Biochemist: The target is a Micrococcales peptidase M23 domain-containing protein, possibly just one domain: MRIPVRRLAAIAAAAALWAWPVAAPHPIARPYLAPAGPYGPGHRGIDIRAPAGAEVRAPADGVVHFAGVVVDRPVLSIDHGGGVLSSYEPVVTTLAEGDVVRRGQVIGTLAAGHCTAGTCLHFGVRVDGRYVSPLLFLGGQPRAVLLPP

The starting binder is a nanobody: QVQLVESGGGLVQPGGSLRLSCAASGFTDSIDRIAWFRQAPGKEREGVSWLKLDDGSTTYVDSVKDRFTISRHNANNTVYLQMNMLKPEDTAIYYCAALDLGAAGGGGKPYYYWGQGTQVTVSS

The two are predicted to dock like this:
């Protein structure tokens, strides 16, 4: 008899840092902003500037959780175990639910349409179904994030 | 538990207006969008409008575009659907829905939490 395999939430402080899902330079156009309430405005991830068609790469090992169009945009998400799920939009992918991915593996290409000026990747992270700042996993420091001139 | 309560349905003449309300409550911030769906007699439930929680951007199906407006009142977690220039074809049960992009109960696919629905009847 086998208990359903869901990795228990790991103690986050011991985990290796995630790789950035797009190549440097990767300035943050819009930082994480915790919503005022569950149905309020905020920013449930970070917007990372990158050119249209840029490769998007897995920040850590995982299994594709969802790949498909949601409303009007291609969305990709990856289950990293331990209750951690990452999401990527707008990302065009050939991967399907259940595909195994490795840290650094190309998982798709960035489409246009998310940012009003230029192109960006919306990168979200959930822990046990709740959005958190992706910088907790990337090891970022949001104190003074400077955008390129 | 996410709970959605619709109100504001009723009987209205063609060309008239109604405003539906959806009061949302619950203990998750994993919801990505609030939406309105409708189901006419003998038809499948269909999407009508979506509001993205982060930035308030909106999407409409073509058949209601320029007649219906989805909006949000942040202070009371209420989403509205203002329905103008109503037609008999708009007669349906209208459902509020909350879209979760991968909640544990969703089995890895987008999952909607549903309200109980409110009847809108457009007839002369």
């Amino acid at each position: 008899m086998r208990i359903p395999v869901r990795r228990l939430a790991a103690i986050a402080a011991a985990a290796a840092l995630w790789a950035w899902p797009v190549a440097a330079p990767h300035p943050i156009a819009r930082p994480y902003l915790a919503p005022a309430g569950p149905y309020g405005p905020g920013h449930r991830g970070i917007d990372i500037r990158a050119p249209a068609g840029a490769e998007v790469r897995a920040p850590a090992d995982g299994v594709v959780h969802f790949a498909g169009v949601v409303v009007d945009r291609p969305v990709l998400s990856i289950d990293h175990g331990g209750g951690v799920l990452s999401s990527y939009e707008p990302v065009v992918t050939t991967l399907a639910e259940g595909d195994v991915v490795r840290r650094g593996q190309v998982i798709g290409t960035l489409a246009a349409g998310h940012c009003t000026a230029g192109t960006c990747l919306h990168f979200g992270v959930r822990v046990d179904g709740r959005y958190v700042s992706p910088l907790l996993f990337l090891g970022g420091q949001p104190r003074a994030v400077l955008l390129p001139p | 538990q996410v709970q959605l309560v619709e109100s504001g349905g009723g009987l209205v003449q063609p060309g008239g207006s109604l405003r539906l309300s959806c009061a949302a409550s619950g203990f998750t911030d994993s919801i990505d969008r609030i939406a309105w769906f409708r189901q006419a007699p003998g038809k499948e439930r269909e999407g009508v409008s979506w509001l993205k929680l982060d930035d308030g951007s909106t999407t409409y199906v073509d058949s209601v575009k320029d007649r219906f407006t989805i909006s949000r009142h942040n202070a009371n977690n209420t989403v509205y659907l203002q329905m103008n220039m109503l037609k008999p074809e708009d007669t349906a049960i209208y459902y509020c829905a909350a879209l979760d992009l991968g909640a544990a109960g969703g089995g890895g696919k987008p999952y909607y939490y549903w309200g109980q629905g409110t009847q809108v009847t457009v007839s002369s």

How does it sit?

Structural biologist: All structures and binding effects here are computed predictions, not experimental findings. Numbering is sequential along each chain, without an antibody scheme. Framework, CDR1 and CDR2 residues surround target Tyr39. In CDR2, Lys52 and Asp54 form salt bridges with target Glu89 and Arg44 respectively, while CDR3 reaches target Phe66, Val70 and Arg126.

Biochemist: What does changing binder Leu101 to Thr do?

Structural biologist: This CDR3 leucine hydrogen-bonds to target Arg126 through its backbone. The design comes out behind in the prediction. Threonine bonds to target Arg126 and Tyr131, but binder Ile34 and Leu53 leave target Tyr39, which may outweigh that gain. The start remains the incumbent, our best design so far.

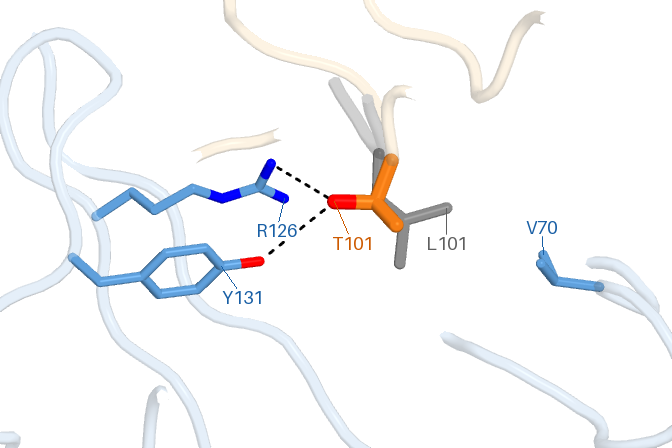
Binder Leu101 to Thr, with the old side chain gray, the new one orange, and target Val70, Arg126 and Tyr131 blue. These views use one predicted model apiece and draw its polar contacts as dashes; only those that persist from model to model count as bonds in the text.

Biochemist: And Ala104 to Pro, also in CDR3?

Structural biologist: The alanine has no steady partner. Predicted affinity stays about level, so the incumbent stands. Proline rests against target Gly129 while binder Ile34 loses target Tyr39, possibly an even trade.

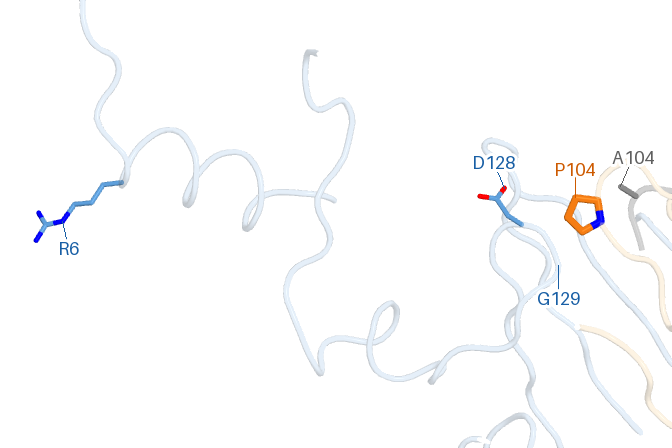
Binder Ala104 to Pro, with target Asp128 and Gly129.

Biochemist: What about binder Asp54 to Glu with Gly102 to Tyr?

Structural biologist: Asp54 fits against target Gly42, His43 and Arg44; Gly102 grazes target Leu85 and Arg126. The pair is predicted to bind worse. Tyrosine packs against those last two, but glutamate trades target Arg44 for a salt bridge with target Arg30. Its extra carbon may spoil the fit, though neither change is isolated.

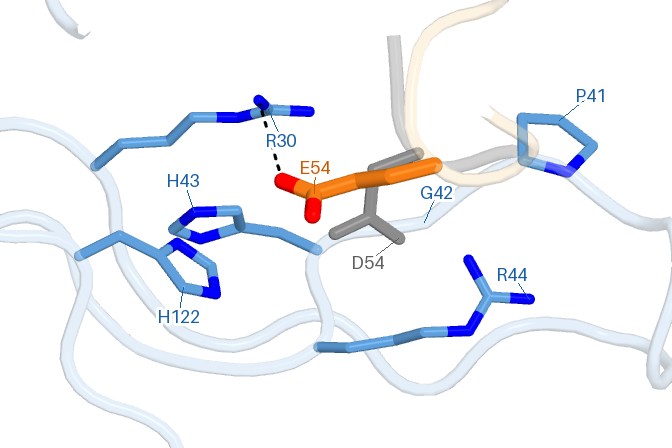
Binder Asp54 to Glu, with target Arg30, His43 and Arg44.

Biochemist: Suppose binder Asp54 to Glu comes with Gly26 to Leu instead?

Structural biologist: Asp54 holds the target's Arg44 loop, and Gly26, in CDR1, brushes target Pro38 and Tyr39. Predicted affinity falls. Leucine lies against both, but the pose shifts and glutamate leaves the loop for target His122. Keeping the negative charge seems insufficient to preserve aspartate's contacts.

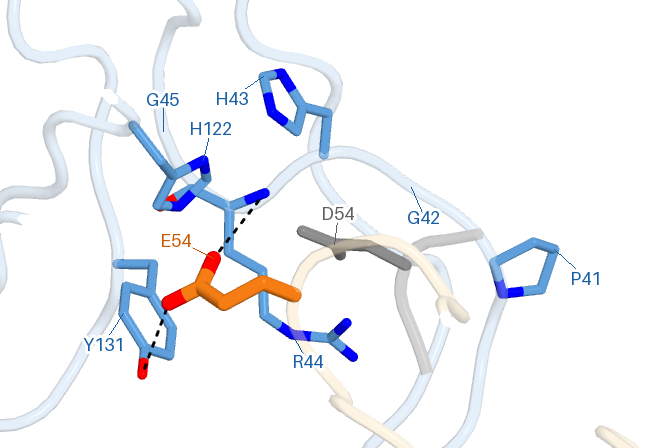
Binder Asp54 to Glu, with target Arg44, His122 and Tyr131.

Biochemist: How do binder Phe27 to Tyr and Asp55 to Tyr fare?

Structural biologist: Phe27 scarcely reaches target Arg130, and Asp55 only skims target Arg30. This design comes out ahead in the prediction and becomes the incumbent. Tyr27 hydrogen-bonds to target Arg130. Tyr55 lies against target Arg30 and His43, bonding to His43 and the Gly42 backbone. Tyrosine offers both a broad ring and a hydroxyl, so either change could contribute.

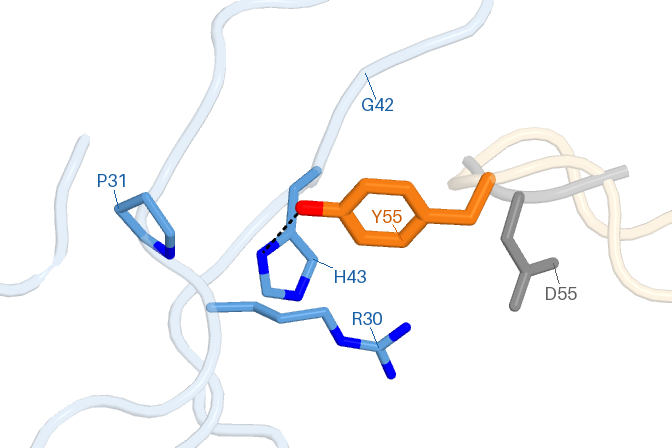
Binder Asp55 to Tyr, with target Arg30, Gly42 and His43.

Biochemist: From there, what of binder Gly26 to Leu and Tyr55 to Glu?

Structural biologist: Gly26 now makes a backbone hydrogen bond to target Tyr39, while Tyr55 covers target Arg30 and His43. Predicted binding is worse. Leucine finds no lasting contact, and glutamate pairs with target Arg73 instead. That salt bridge probably cannot replace the lost ring packing and backbone bonds.

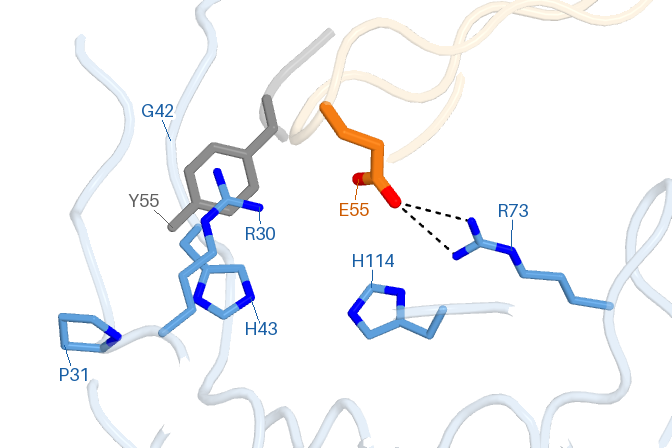
Binder Tyr55 to Glu, with target Arg30, His43 and Arg73.

Biochemist: What does binder Leu101 to Thr do on this incumbent?

Structural biologist: Here leucine lightly touches target Arg126 and Tyr131. The design falls behind in the prediction. Threonine hydrogen-bonds to both, but binder Ala104 and Gly105 lose target Leu85 and Asp79 respectively. Again, local bonds seem to cost contacts elsewhere.

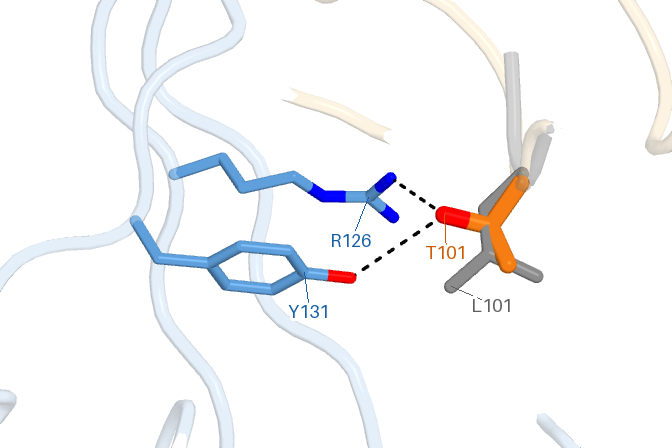
Binder Leu101 to Thr, with target Arg126 and Tyr131.

Biochemist: And Leu53 to Met with Asp54 to Gln, in CDR2?

Structural biologist: Leu53 sits against target Tyr39 and Arg44, and Asp54 pairs with that arginine's charge. Predicted affinity falls sharply. Methionine keeps target Tyr39, but neutral glutamine loses the salt bridge and bonds to target His122 and Tyr131. The missing charge is a plausible cause, although methionine may share responsibility.

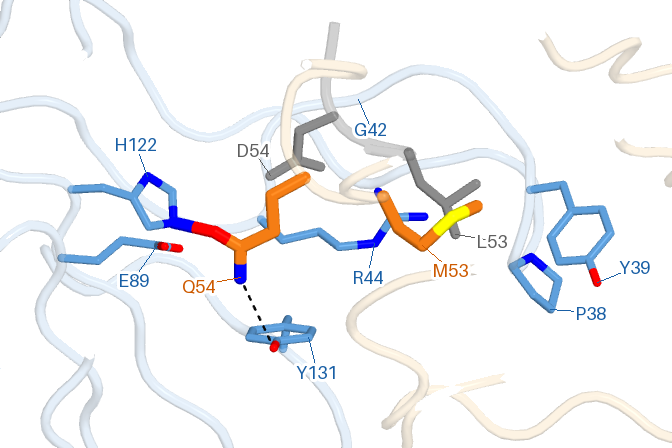
Binder Leu53 to Met and Asp54 to Gln, with target Tyr39, Arg44, His122 and Tyr131.

Biochemist: What happens with Asp29 to Phe and Arg33 to Tyr, in CDR1?

Structural biologist: Asp29 touches target Gly129 and forms a salt bridge with target Arg130; Arg33 touches target Val71 and pairs with target Asp72. The design is predicted to bind better, and both changes carry forward. The rings keep the packing without the salt bridges, while binder Thr28 gains target Pro38 and binder Ser30 gains target Arg44 and Tyr131. CDR1 may settle better as a whole.

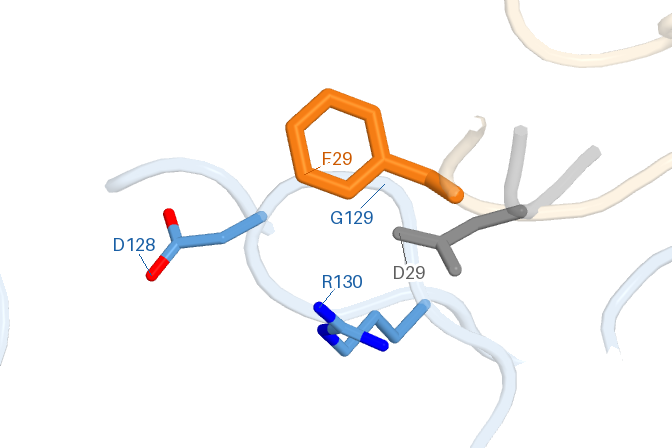
Binder Asp29 to Phe, with target Gly129 and Arg130.

Biochemist: How about Leu99 to Tyr and Ala104 to Tyr, in CDR3?

Structural biologist: Leu99 just reaches target Val70, and Ala104 has no stable contact. This pair comes out far behind in the prediction. Tyr99 packs against that valine, but Tyr104 only grazes target His65 and Glu97. Binder Ser25, Gly26 and Thr28 lose contacts with target Tyr39, suggesting that the added bulk unsettles a distant patch.

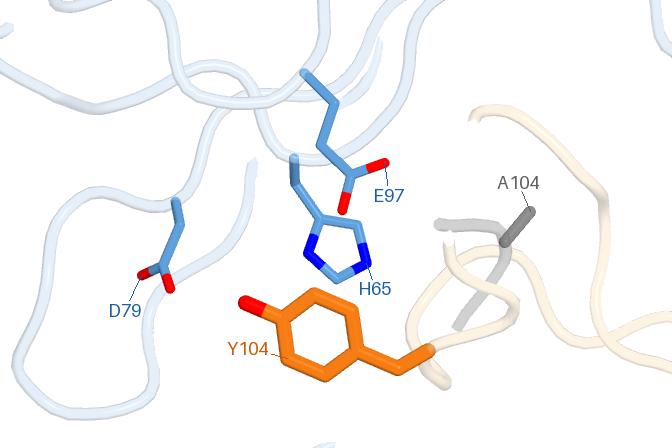
Binder Ala104 to Tyr, the old binder overlaid on the new pose, with target His65, Asp79 and Glu97.

Biochemist: And binder Gly102 to Phe alone?

Structural biologist: The glycine makes glancing contact with target His65, Leu85 and Arg126. Predicted affinity rises, giving a new incumbent. Phenylalanine nestles against target Val75, Ser77, Leu85, Ser87 and Arg126, its backbone bonding to that arginine. This single change earns the credit, probably because the ring covers a partly nonpolar strand surface that glycine leaves open.

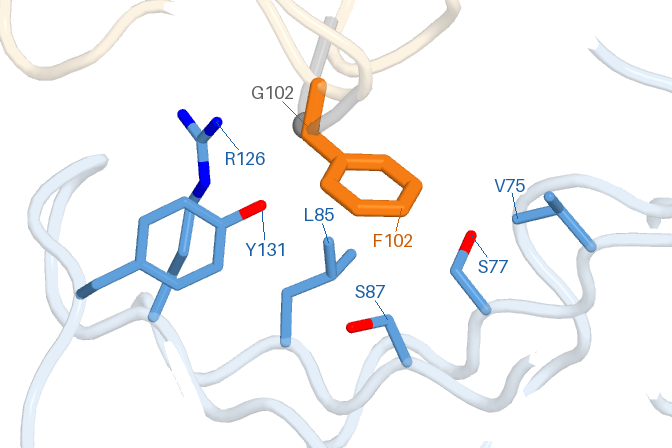
Binder Gly102 to Phe, with target Val75, Leu85 and Arg126.

Biochemist: What follows from binder Phe102 to Gln with Gly108 to Ser?

Structural biologist: Phe102 covers that strand surface, and the Gly108 backbone bonds to target His65. The design is predicted to bind worse. Glutamine keeps target Leu85 and Arg126 and bonds to His65, but loses target Val75, Ser77 and Ser87. Serine merely brushes target Phe66. Reduced packing, the lost glycine bond, or both may be responsible.

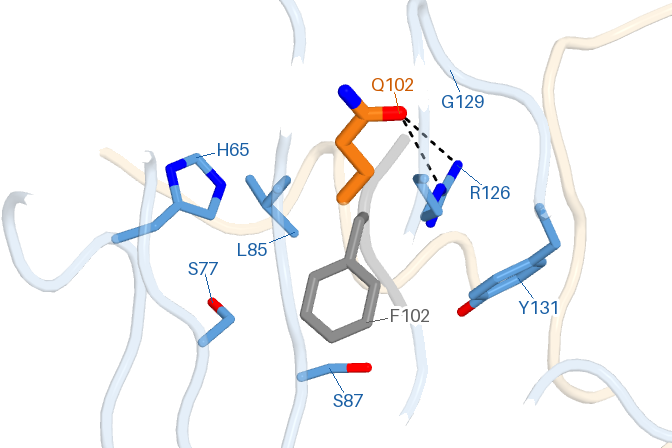
Binder Phe102 to Gln, with target His65, Leu85 and Arg126.

Biochemist: What about binder Asp100 to Phe?

Structural biologist: The aspartate forms a salt bridge with target Arg126. Predicted affinity drops. Phenylalanine finds no steady partner, and binder backbone bonds to target Pro38 and Tyr39 disappear. The change apparently gives up a useful charge pair with no packing from the ring in return.

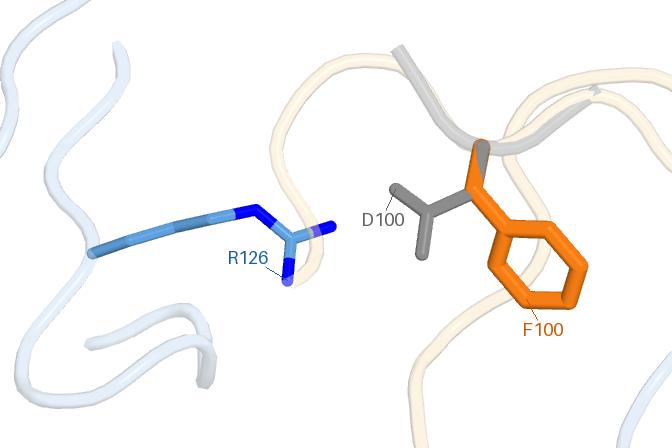
Binder Asp100 to Phe, with target Arg126.

Biochemist: And binder Phe29 to Asp with Tyr112 to Asp?

Structural biologist: Phe29 lies against target Gly129 and Arg130; Tyr112 hardly meets target Val71. The prediction puts this design far behind. Asp29 regains its salt bridge with target Arg130 and Asp112 has no steady contact, while binder Ser30 loses target Tyr131 and binder Ile31 loses target Pro38 and Tyr39. A loosened CDR1 could explain it, but either change might be the cause.

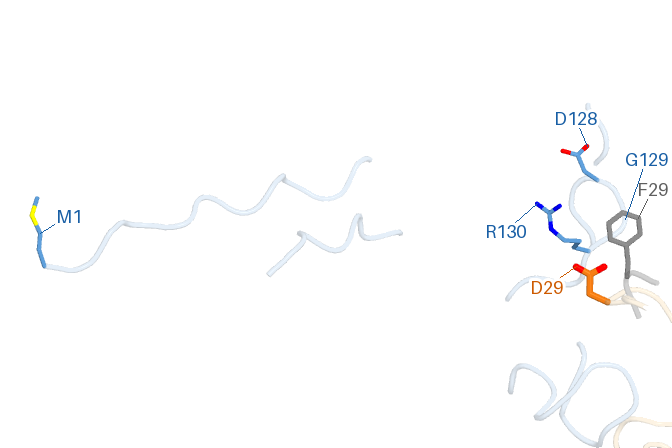
Binder Phe29 to Asp, with target Gly129 and Arg130.

Biochemist: How do binder Tyr55 to Asn and Phe102 to Ser compare with the incumbent?

Structural biologist: Tyr55 covers target Arg30 and His43, and Phe102 the patch around target Leu85. The design comes out behind in the prediction. Asparagine only skims target Arg30; serine touches target Arg126 and bonds to target His65 through its backbone. These smaller polar side chains probably leave too much surface uncovered.

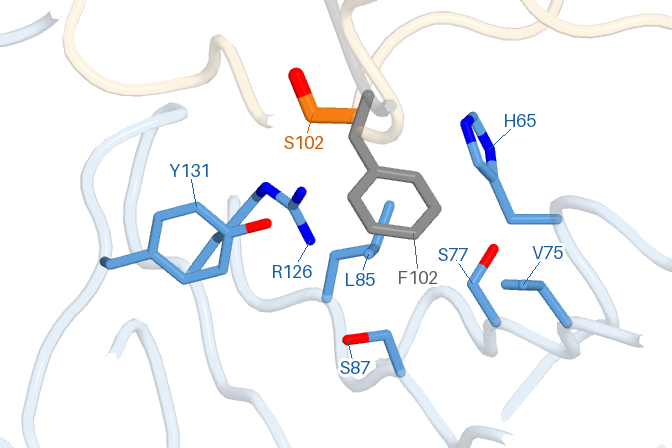
Binder Phe102 to Ser, with target His65, Leu85 and Arg126.

Biochemist: Which design is best overall?

Structural biologist: The binder carrying Phe27 to Tyr, Asp29 to Phe, Arg33 to Tyr, Asp55 to Tyr and Gly102 to Phe. It is predicted to bind far better than the start, with a confidently modelled interface.

Its sequence is: QVQLVESGGGLVQPGGSLRLSCAASGYTFSIDYIAWFRQAPGKEREGVSWLKLDYGSTTYVDSVKDRFTISRHNANNTVYLQMNMLKPEDTAIYYCAALDLFAAGGGGKPYYYWGQGTQVTVSS

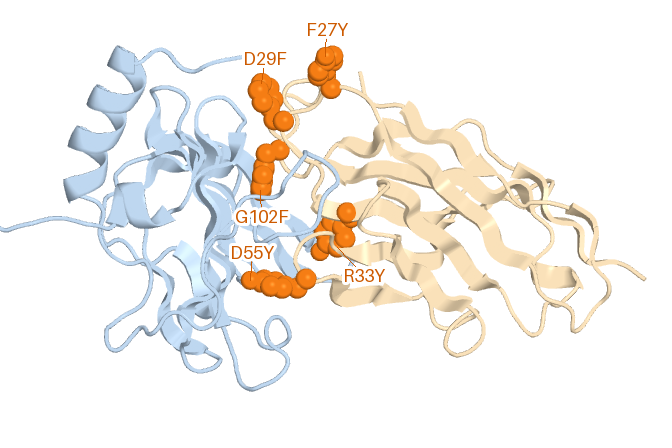
The final complex, with the target pale blue, the binder pale orange and side chains that differ from the start as orange spheres.

Biochemist: So what does this target want from a binder?

Structural biologist: The predictions favor aromatic rings where they have a surface to cover. The clearest case is binder Phe102 on the strands around target Leu85. Binder Tyr55 against target Arg30 and His43, Phe29 against target Arg130, and Tyr33 against target Val71 fit the pattern, though their evidence, like that for binder Tyr27, comes from paired changes.

They also favor keeping the short, acidic Asp54 against target Arg44, Asp100 against target Arg126, and the binder's backbone bonds to target Pro38 and Tyr39. They disfavor threonine at binder position 101, tyrosines at 99 and 104 together, and designs that swap the rings at 29, 55 or 102 for smaller polar or acidic side chains. A new hydrogen bond or salt bridge is not enough if it disturbs the surrounding fit.